# Reshaping a minibinder against a Streptomyces DUF4352 protein

The target, a DUF4352 domain-containing protein from Streptomyces (possibly one domain of it): MDTDEYGENPTVVTQLDVTVKSVEYVTPADIDTTNEPEHGQFARLTLTVKNVGRSPGDFSAYGMMKWESDDVAAQDASTLEELDGPDLNTTYKPGQAVTGSLVLDVGAKGGTVSYWGRITDSAPSLTIALPTS

The starting design, a 68-residue minibinder: LDLKKNISDGRVSFNILIHFKENVRKIIKEIKRELSDEGYRVVGVRIQRNYFFPGYLDVYGKARKKEQ

Backbone model:
Amino acid sequence: MDTDEYGENPTVVTQLDVTVKSVEYVTPADIDTTNEPEHGQFARLTLTVKNVGRSPGDFSAYGMMKWESDDVAAQDASTLEELDGPDLNTTYKPGQAVTGSLVLDVGAKGGTVSYWGRITDSAPSLTIALPTS
Amino acid sequence: LDLKKNISDGRVSFNILIHFKENVRKIIKEIKRELSDEGYRVVGVRIQRNYFFPGYLDVYGKARKKEQ
């Protein structure tokens, strides 16, 4: 509380703020692809990413997303191509925001998707619970 | 573009290894252009990290021969 009023908030200085606008389970036809889910389900996440810090920051979901559930240990959630619409995977100057979509290959409806912004991270910087239906 | 291809029966499986900082959408467009010039339509592309080469991504997918 005090750091937000009188000083810089360390989590705000370098951080991207991610808002989940929607999660929708989609079929290959919905996204105009012949790719079939490798693990069982495609999920489209619509996110708003905003740089709330004071320096440029990158968001790149390519290769950085994992999915898990109570029954399934964390696995890579590969990204399907999506060339239309705003690209979430870019550099954000302070105050810049993008609202766009990602399509991920997940194991089932439900579970949790996590963002591992660096390969060496020991914990995800973001987790998103997926709807069970 | 160092695109690896396996071509059989009018089908192509392709893969390219790219650095994390490269523009993925641009690379996909270049893949589509190269395969289209060779007579193939890309029918799906996936992106996944490569665990043998940290800091790199696999961009891979399938293409099929264009209609006559």

The site on the target consists mostly of loops and is rich in aspartate and glutamate. The binder's strand 3 forms backbone hydrogen bonds with the target's T34, T79 and E81, while its helix 1 lies against the target's Y62 and the stretch from E81 to D87.

All structures here are models, and every effect on binding is a computed judgment of the modelled interface, not a measurement. Each mutant changes the binder and is compared with the working design, the best one so far.

## 1. R25E/V45I

R25, in helix 1, forms a salt bridge with the target's D87, rests against L83 and hydrogen-bonds to the backbone of E82, L83, G85 and P86. V45, in strand 3, pairs its backbone with the target's E81.

The predicted effect is strongly negative, and no reliable binding mode emerges. Placing an acid beside the target's D87 is a likely cause, though this pair cannot separate the two changes.

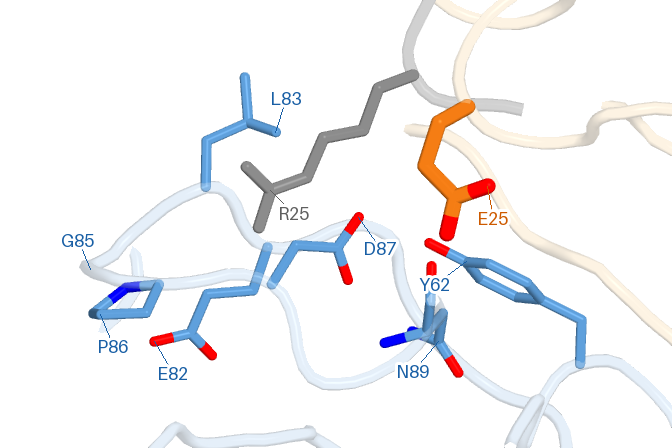
R25E near the target's D87 and L83, with the old side chain gray, the new one orange and target residues blue. Here and below, any dashes link polar atoms that lie close in one sampled model; the description keeps to bonds found in a majority of the models.

## 2. R25M/R46K

R25 loses its charge, and strand 3's R46 becomes lysine. R46 forms a salt bridge with the target's D105, hydrogen-bonds to S78 and the E36 backbone, and touches E38 and L80.

The pair is predicted to be tolerated, but with no gain it is not adopted. M25 lies against the target's Y62 and D87, while K46 forms a salt bridge with E38. These contacts may offset those lost.

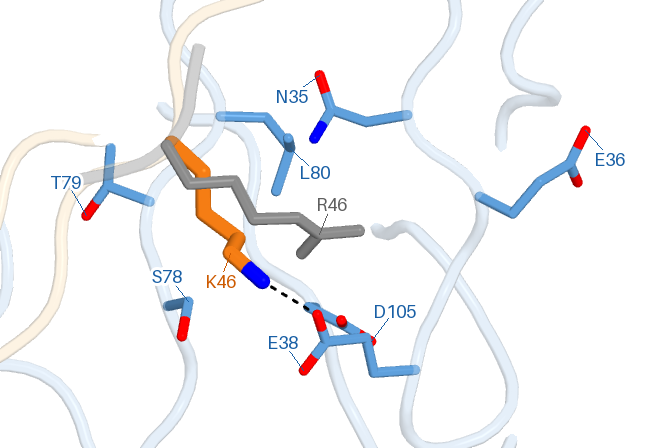
R46K with the target's E38, S78, L80 and D105.

## 3. R25Q

Neutral, polar glutamine replaces the arginine that engages the target's D87 and nearby backbone.

Predicted affinity decreases. Q25 hydrogen-bonds to the target's Y62 and D87, but the salt bridge and backbone bonds disappear, and the binder's I28 leaves the target's L83. The new bonds apparently do not cover the loss.

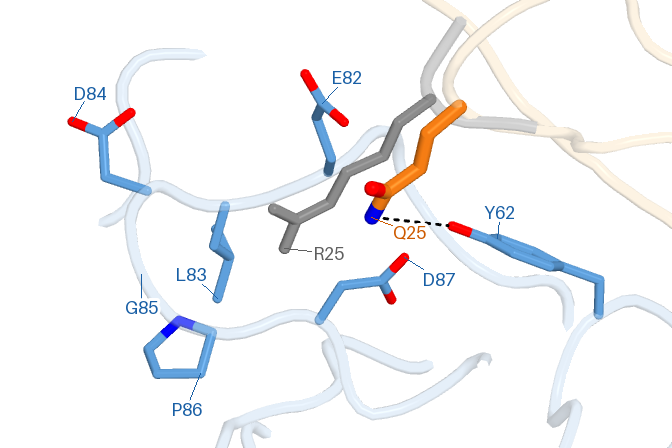
R25Q with the target's Y62, L83 and D87.

## 4. R25E

This mutant reverses the charge facing the target's D87, leaving the binder's V45 alone.

It ranks far lower, again without a dependable model of the complex. R25E is therefore enough to explain mutant 1, and V45I remains unjudged. Glutamate cannot donate arginine's hydrogen bonds and is probably repelled by the acidic loop.

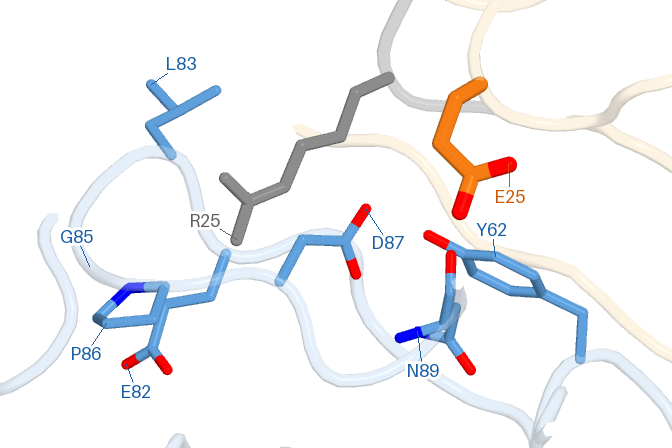
R25E with the target's E82, G85, P86 and D87.

## 5. V24Q/L57A

V24 in helix 1 and L57 in strand 4 both rest against the target's Y62.

Changing them together is predicted to be severely damaging, and the binder finds no convincing placement. A polar side chain and a truncated one may spoil the hydrophobic seat for that ring or loosen the binder's fold. Neither can be blamed individually.

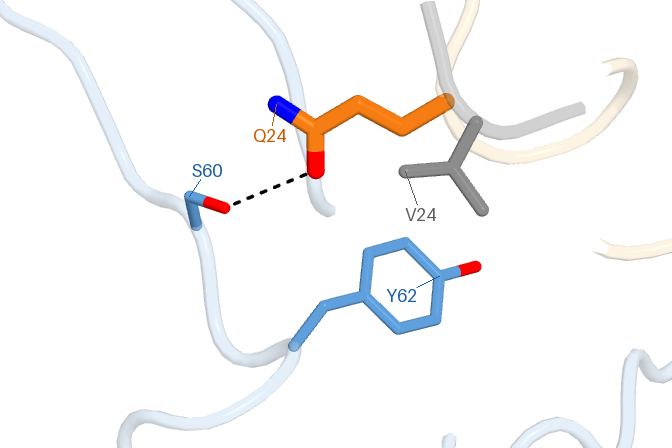
V24Q with the target's S60 and Y62.

## 6. V24Y/R46T

An aromatic ring replaces V24 beside the target's Y62. Threonine replaces R46, which reaches the target's E36, E38, S78, L80 and D105.

The predicted effect is neutral, so the working design stays. Y24 touches the target's Y62 and N89, and T46 hydrogen-bonds to N35, while the binder's L57 loses Y62. R46's network seems dispensable here, although Y24 could be compensating.

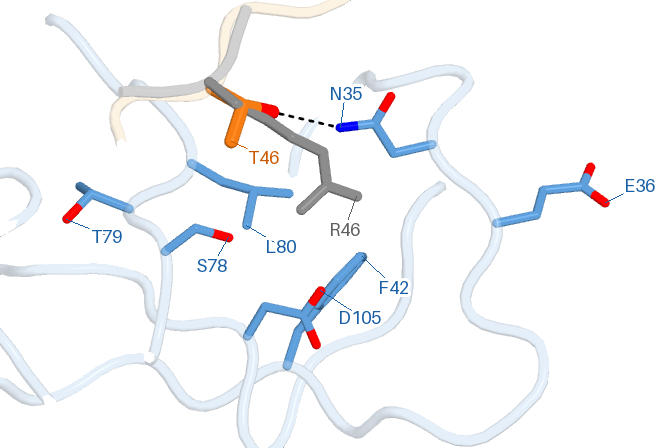
R46T with the target's N35, E36, S78 and D105.

## 7. V43K

V43, in strand 3, touches the target's T34 and pairs with its backbone.

Predicted affinity increases, and this mutant becomes the working design. K43 keeps both interactions and adds a salt bridge to the target's D32, with further hydrogen bonding involving the backbone at T33 and T34. A longer side chain with a polar tip plausibly suits this loop better than valine.

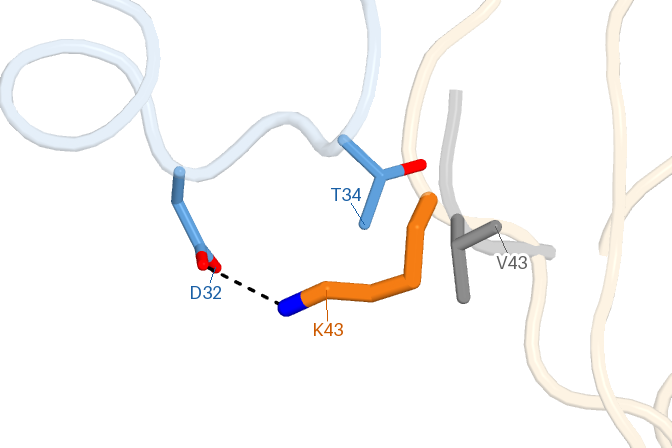
V43K with the target's D32 and T34.

## 8. R25H/Y60K

Histidine replaces R25 at the target's E82–D87 loop. Lysine replaces strand 4's Y60, which only grazes the target's S78.

This mutant ranks about level and is set aside. H25 hydrogen-bonds to the target's E81 and stays against L83 and D87, while K60 makes no lasting contact. Histidine may preserve enough of arginine's role, or the added charge at 60 may help from a distance.

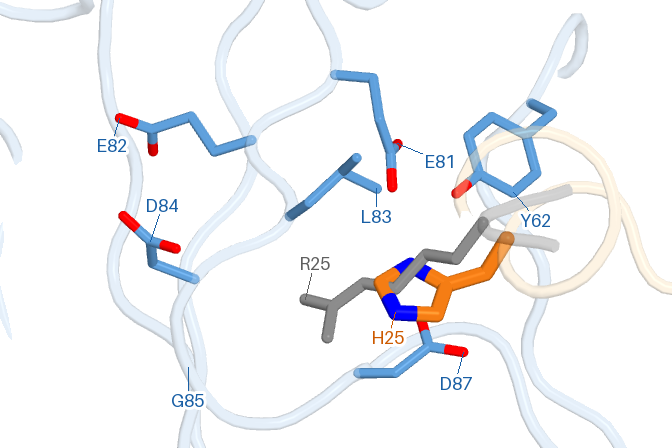
R25H with the target's E81, L83 and D87.

## 9. R25L

Leucine puts a purely hydrophobic side chain where R25 binds the target's D87 and loop backbone.

The predicted effect is negative. L25 touches the target's Y62 and D87 without polar bonds, and the binder's I28 loses L83. The lost bonds probably matter, but methionine made similar contacts and was tolerated alongside R46K, so flexibility or the partner change may also count.

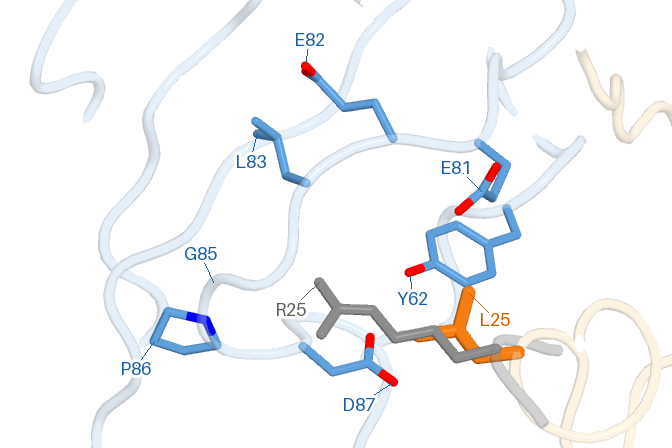
R25L with the target's Y62, L83 and D87.

## 10. R25I

Isoleucine, leucine's isomer, takes R25's place against the target's L83 and D87.

Predicted affinity decreases sharply. I25 touches the same target residues as leucine, so its contacts do not explain the larger drop. Branching close to the backbone may fit this helix position poorly.

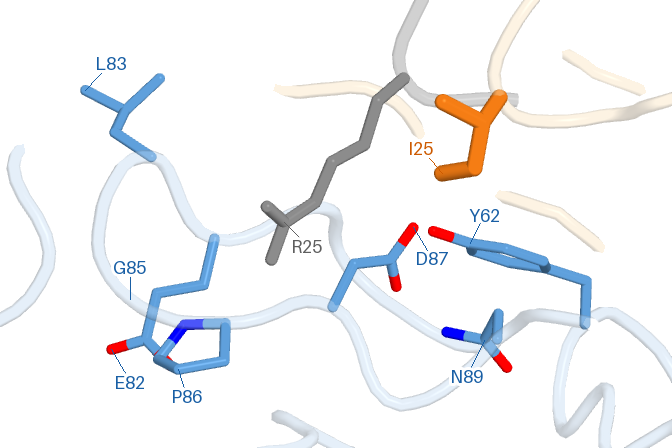
R25I with the target's Y62, P86 and D87.

## 11. K43Y

Tyrosine replaces the lysine that bridges to the target's D32 and bonds with T33 and T34.

The change is predicted to be tolerated, and without an advantage K43 stays. Y43 keeps only a nonpolar contact with the target's T34. The salt bridge thus appears optional, and a side chain larger than valine may be what the position favors.

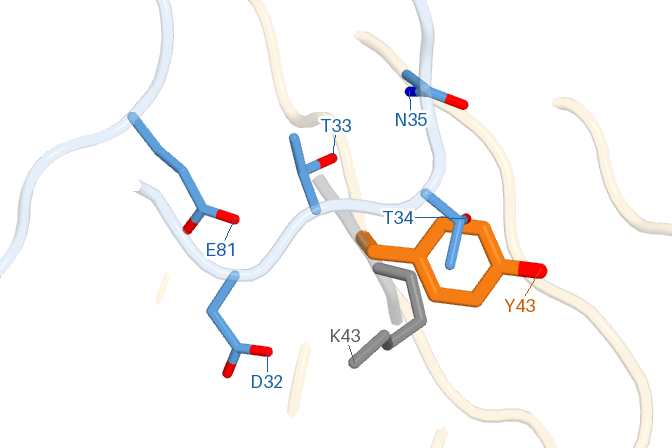
K43Y with the target's D32, T33 and T34.

## 12. R25E

The charge reversal opposite the target's D87 is now made in the design carrying K43.

Once more the predicted effect is strongly negative. This time the model shows E25 hydrogen-bonding to the target's Y62 while sitting close to the negative charges of E81 and D87, supporting repulsion as the cause.

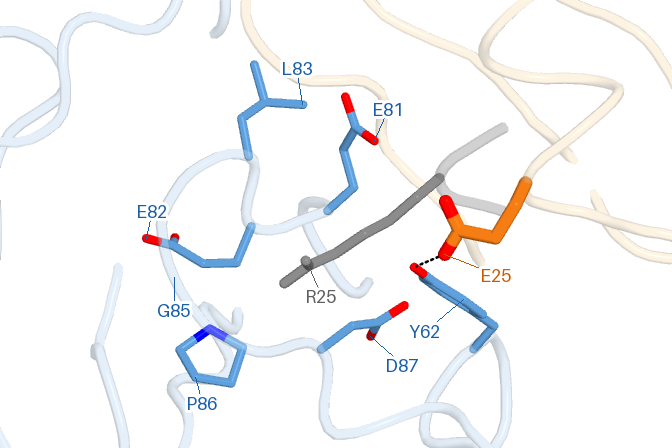
R25E with the target's Y62, E81 and D87.

## 13. V45H

V45 lies against the target's E81 and pairs with its backbone.

Histidine here ranks far lower. H45 still touches the target's E81 and forms hydrogen bonds with it and N35, but the backbone-to-backbone pairing is gone. The binder's K32 also loses a salt bridge to E81. The bulkier ring probably disturbs the alignment of strand 3.

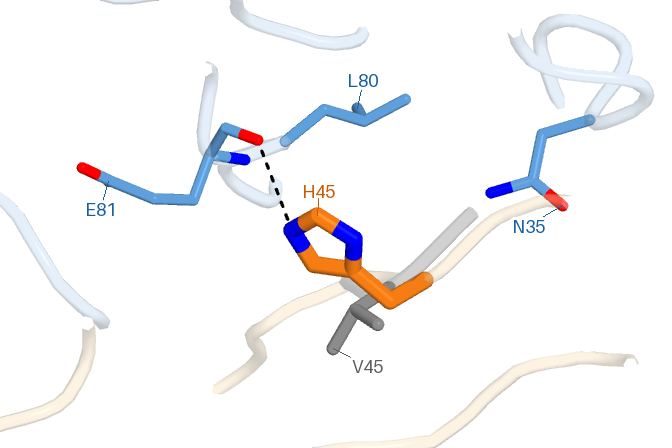
V45H with the target's N35, L80 and E81.

## 14. Q48K

Q48, in strand 3, hydrogen-bonds to the target's D76 and touches S78.

Lysine is predicted to be advantageous and joins K43 in the working design. K48 merely brushes the target's S78, so direct contacts do not explain the gain. Extra positive charge near an acidic surface may help, as may a new salt bridge from the binder's R25 to the target's E81.

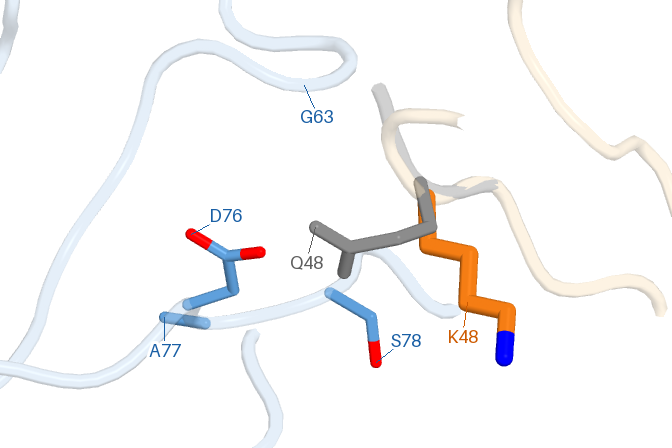
Q48K with the target's D76 and S78.

## 15. V24A/R25E

Alanine shortens V24 against the target's Y62. Glutamate replaces R25, which now bridges to the target's E81 and D87.

The pair is predicted to be severely damaging. A24 hardly reaches the target's Y62, E25 sits near D87's like charge, and the binder's I28 and K32 leave L83. R25E alone did comparable harm earlier, so V24A's share is unknown.

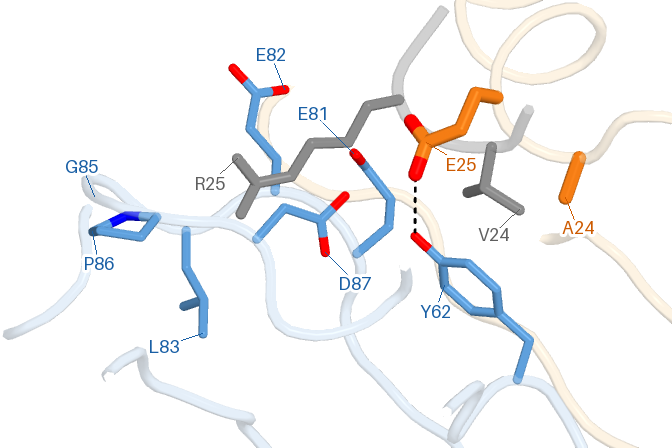
V24A/R25E with the target's Y62, E81 and D87.

## 16. K48R/Y60A

Arginine replaces K48, which skims the target's S78. Alanine replaces Y60, which in the working design hydrogen-bonds to the target's E38.

The predicted effect is positive, and both changes are carried forward. R48 forms a salt bridge with the target's E38, while A60 has no stable contact. Removing the ring may give arginine room to reach E38, but neither change is tested alone.

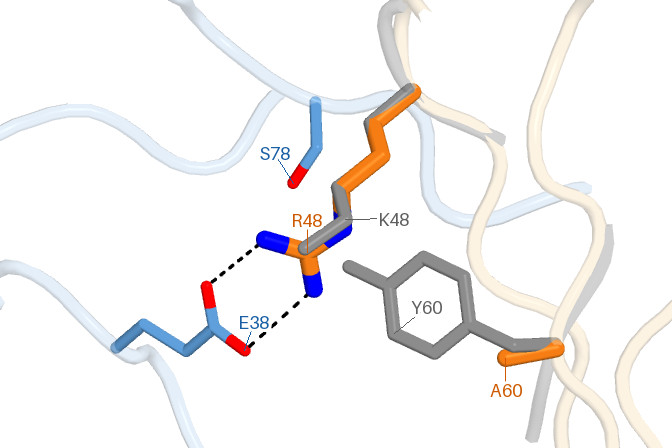
K48R/Y60A with the target's E38 and S78.

## 17. I47Y

I47, in strand 3, nestles against the target's Y62 and E81 and pairs its backbone with T79.

Predicted affinity falls steeply. Y47 keeps these contacts, but the binder's I28 loses the target's E81 and L83, and R25 loses its bridge to E81. The larger ring probably nudges helix 1 out of position.

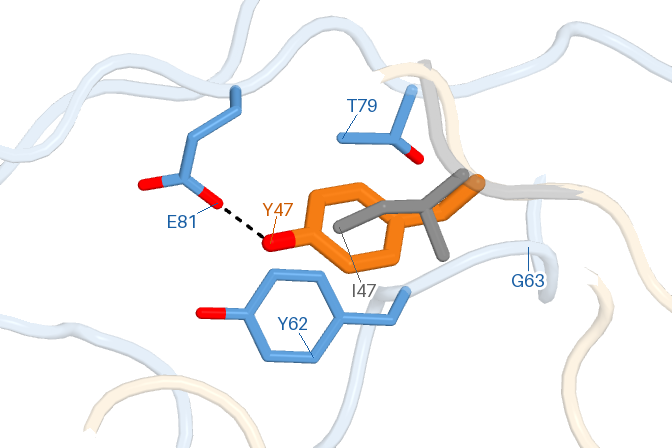
I47Y with the target's Y62, T79 and E81.

## What the predictions favor

The best design overall is mutant 16, carrying V43K/Q48R/Y60A relative to the start. It ranks far higher than the starting design, and its interface is predicted with confidence.

Its sequence: LDLKKNISDGRVSFNILIHFKENVRKIIKEIKRELSDEGYRVKGVRIRRNYFFPGYLDVAGKARKKEQ

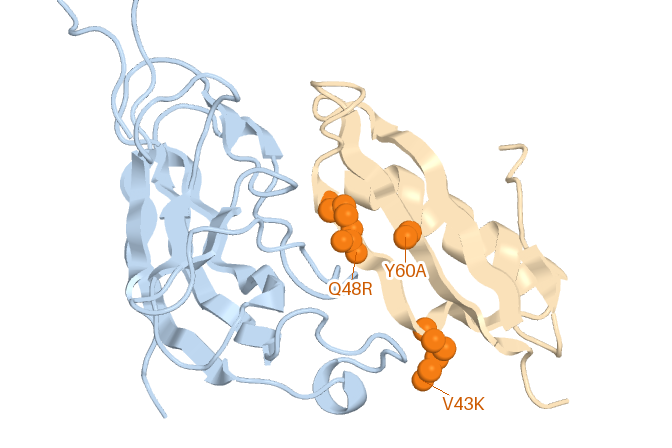
The final complex, with the target pale blue, the binder pale orange and side chains that differ from the start shown as orange spheres.

In helix 1, the predictions favor arginine at binder position 25, where it engages the target's E81, D87 and loop backbone. Methionine and histidine hold level only as tested, with a second change. Glutamine and leucine rank lower, and isoleucine and glutamate far lower.

Along the binder's strand 3, they favor compact hydrophobic residues, V45 and I47, pairing with the target's E81 and T79. Around these, they favor long, basic side chains: K43 toward the target's D32, and R48, together with A60, toward E38. Tyrosine serves about equally at 43. R46 reaches the target's E38 and D105, but appears replaceable in double mutants.

The models also keep the binder's V24, I47 and L57 around the target's Y62, and I28 against L83. The main things to avoid are an acid at binder position 25, histidine at 45, tyrosine at 47, and removing the hydrophobic bulk at 24 and 57 together.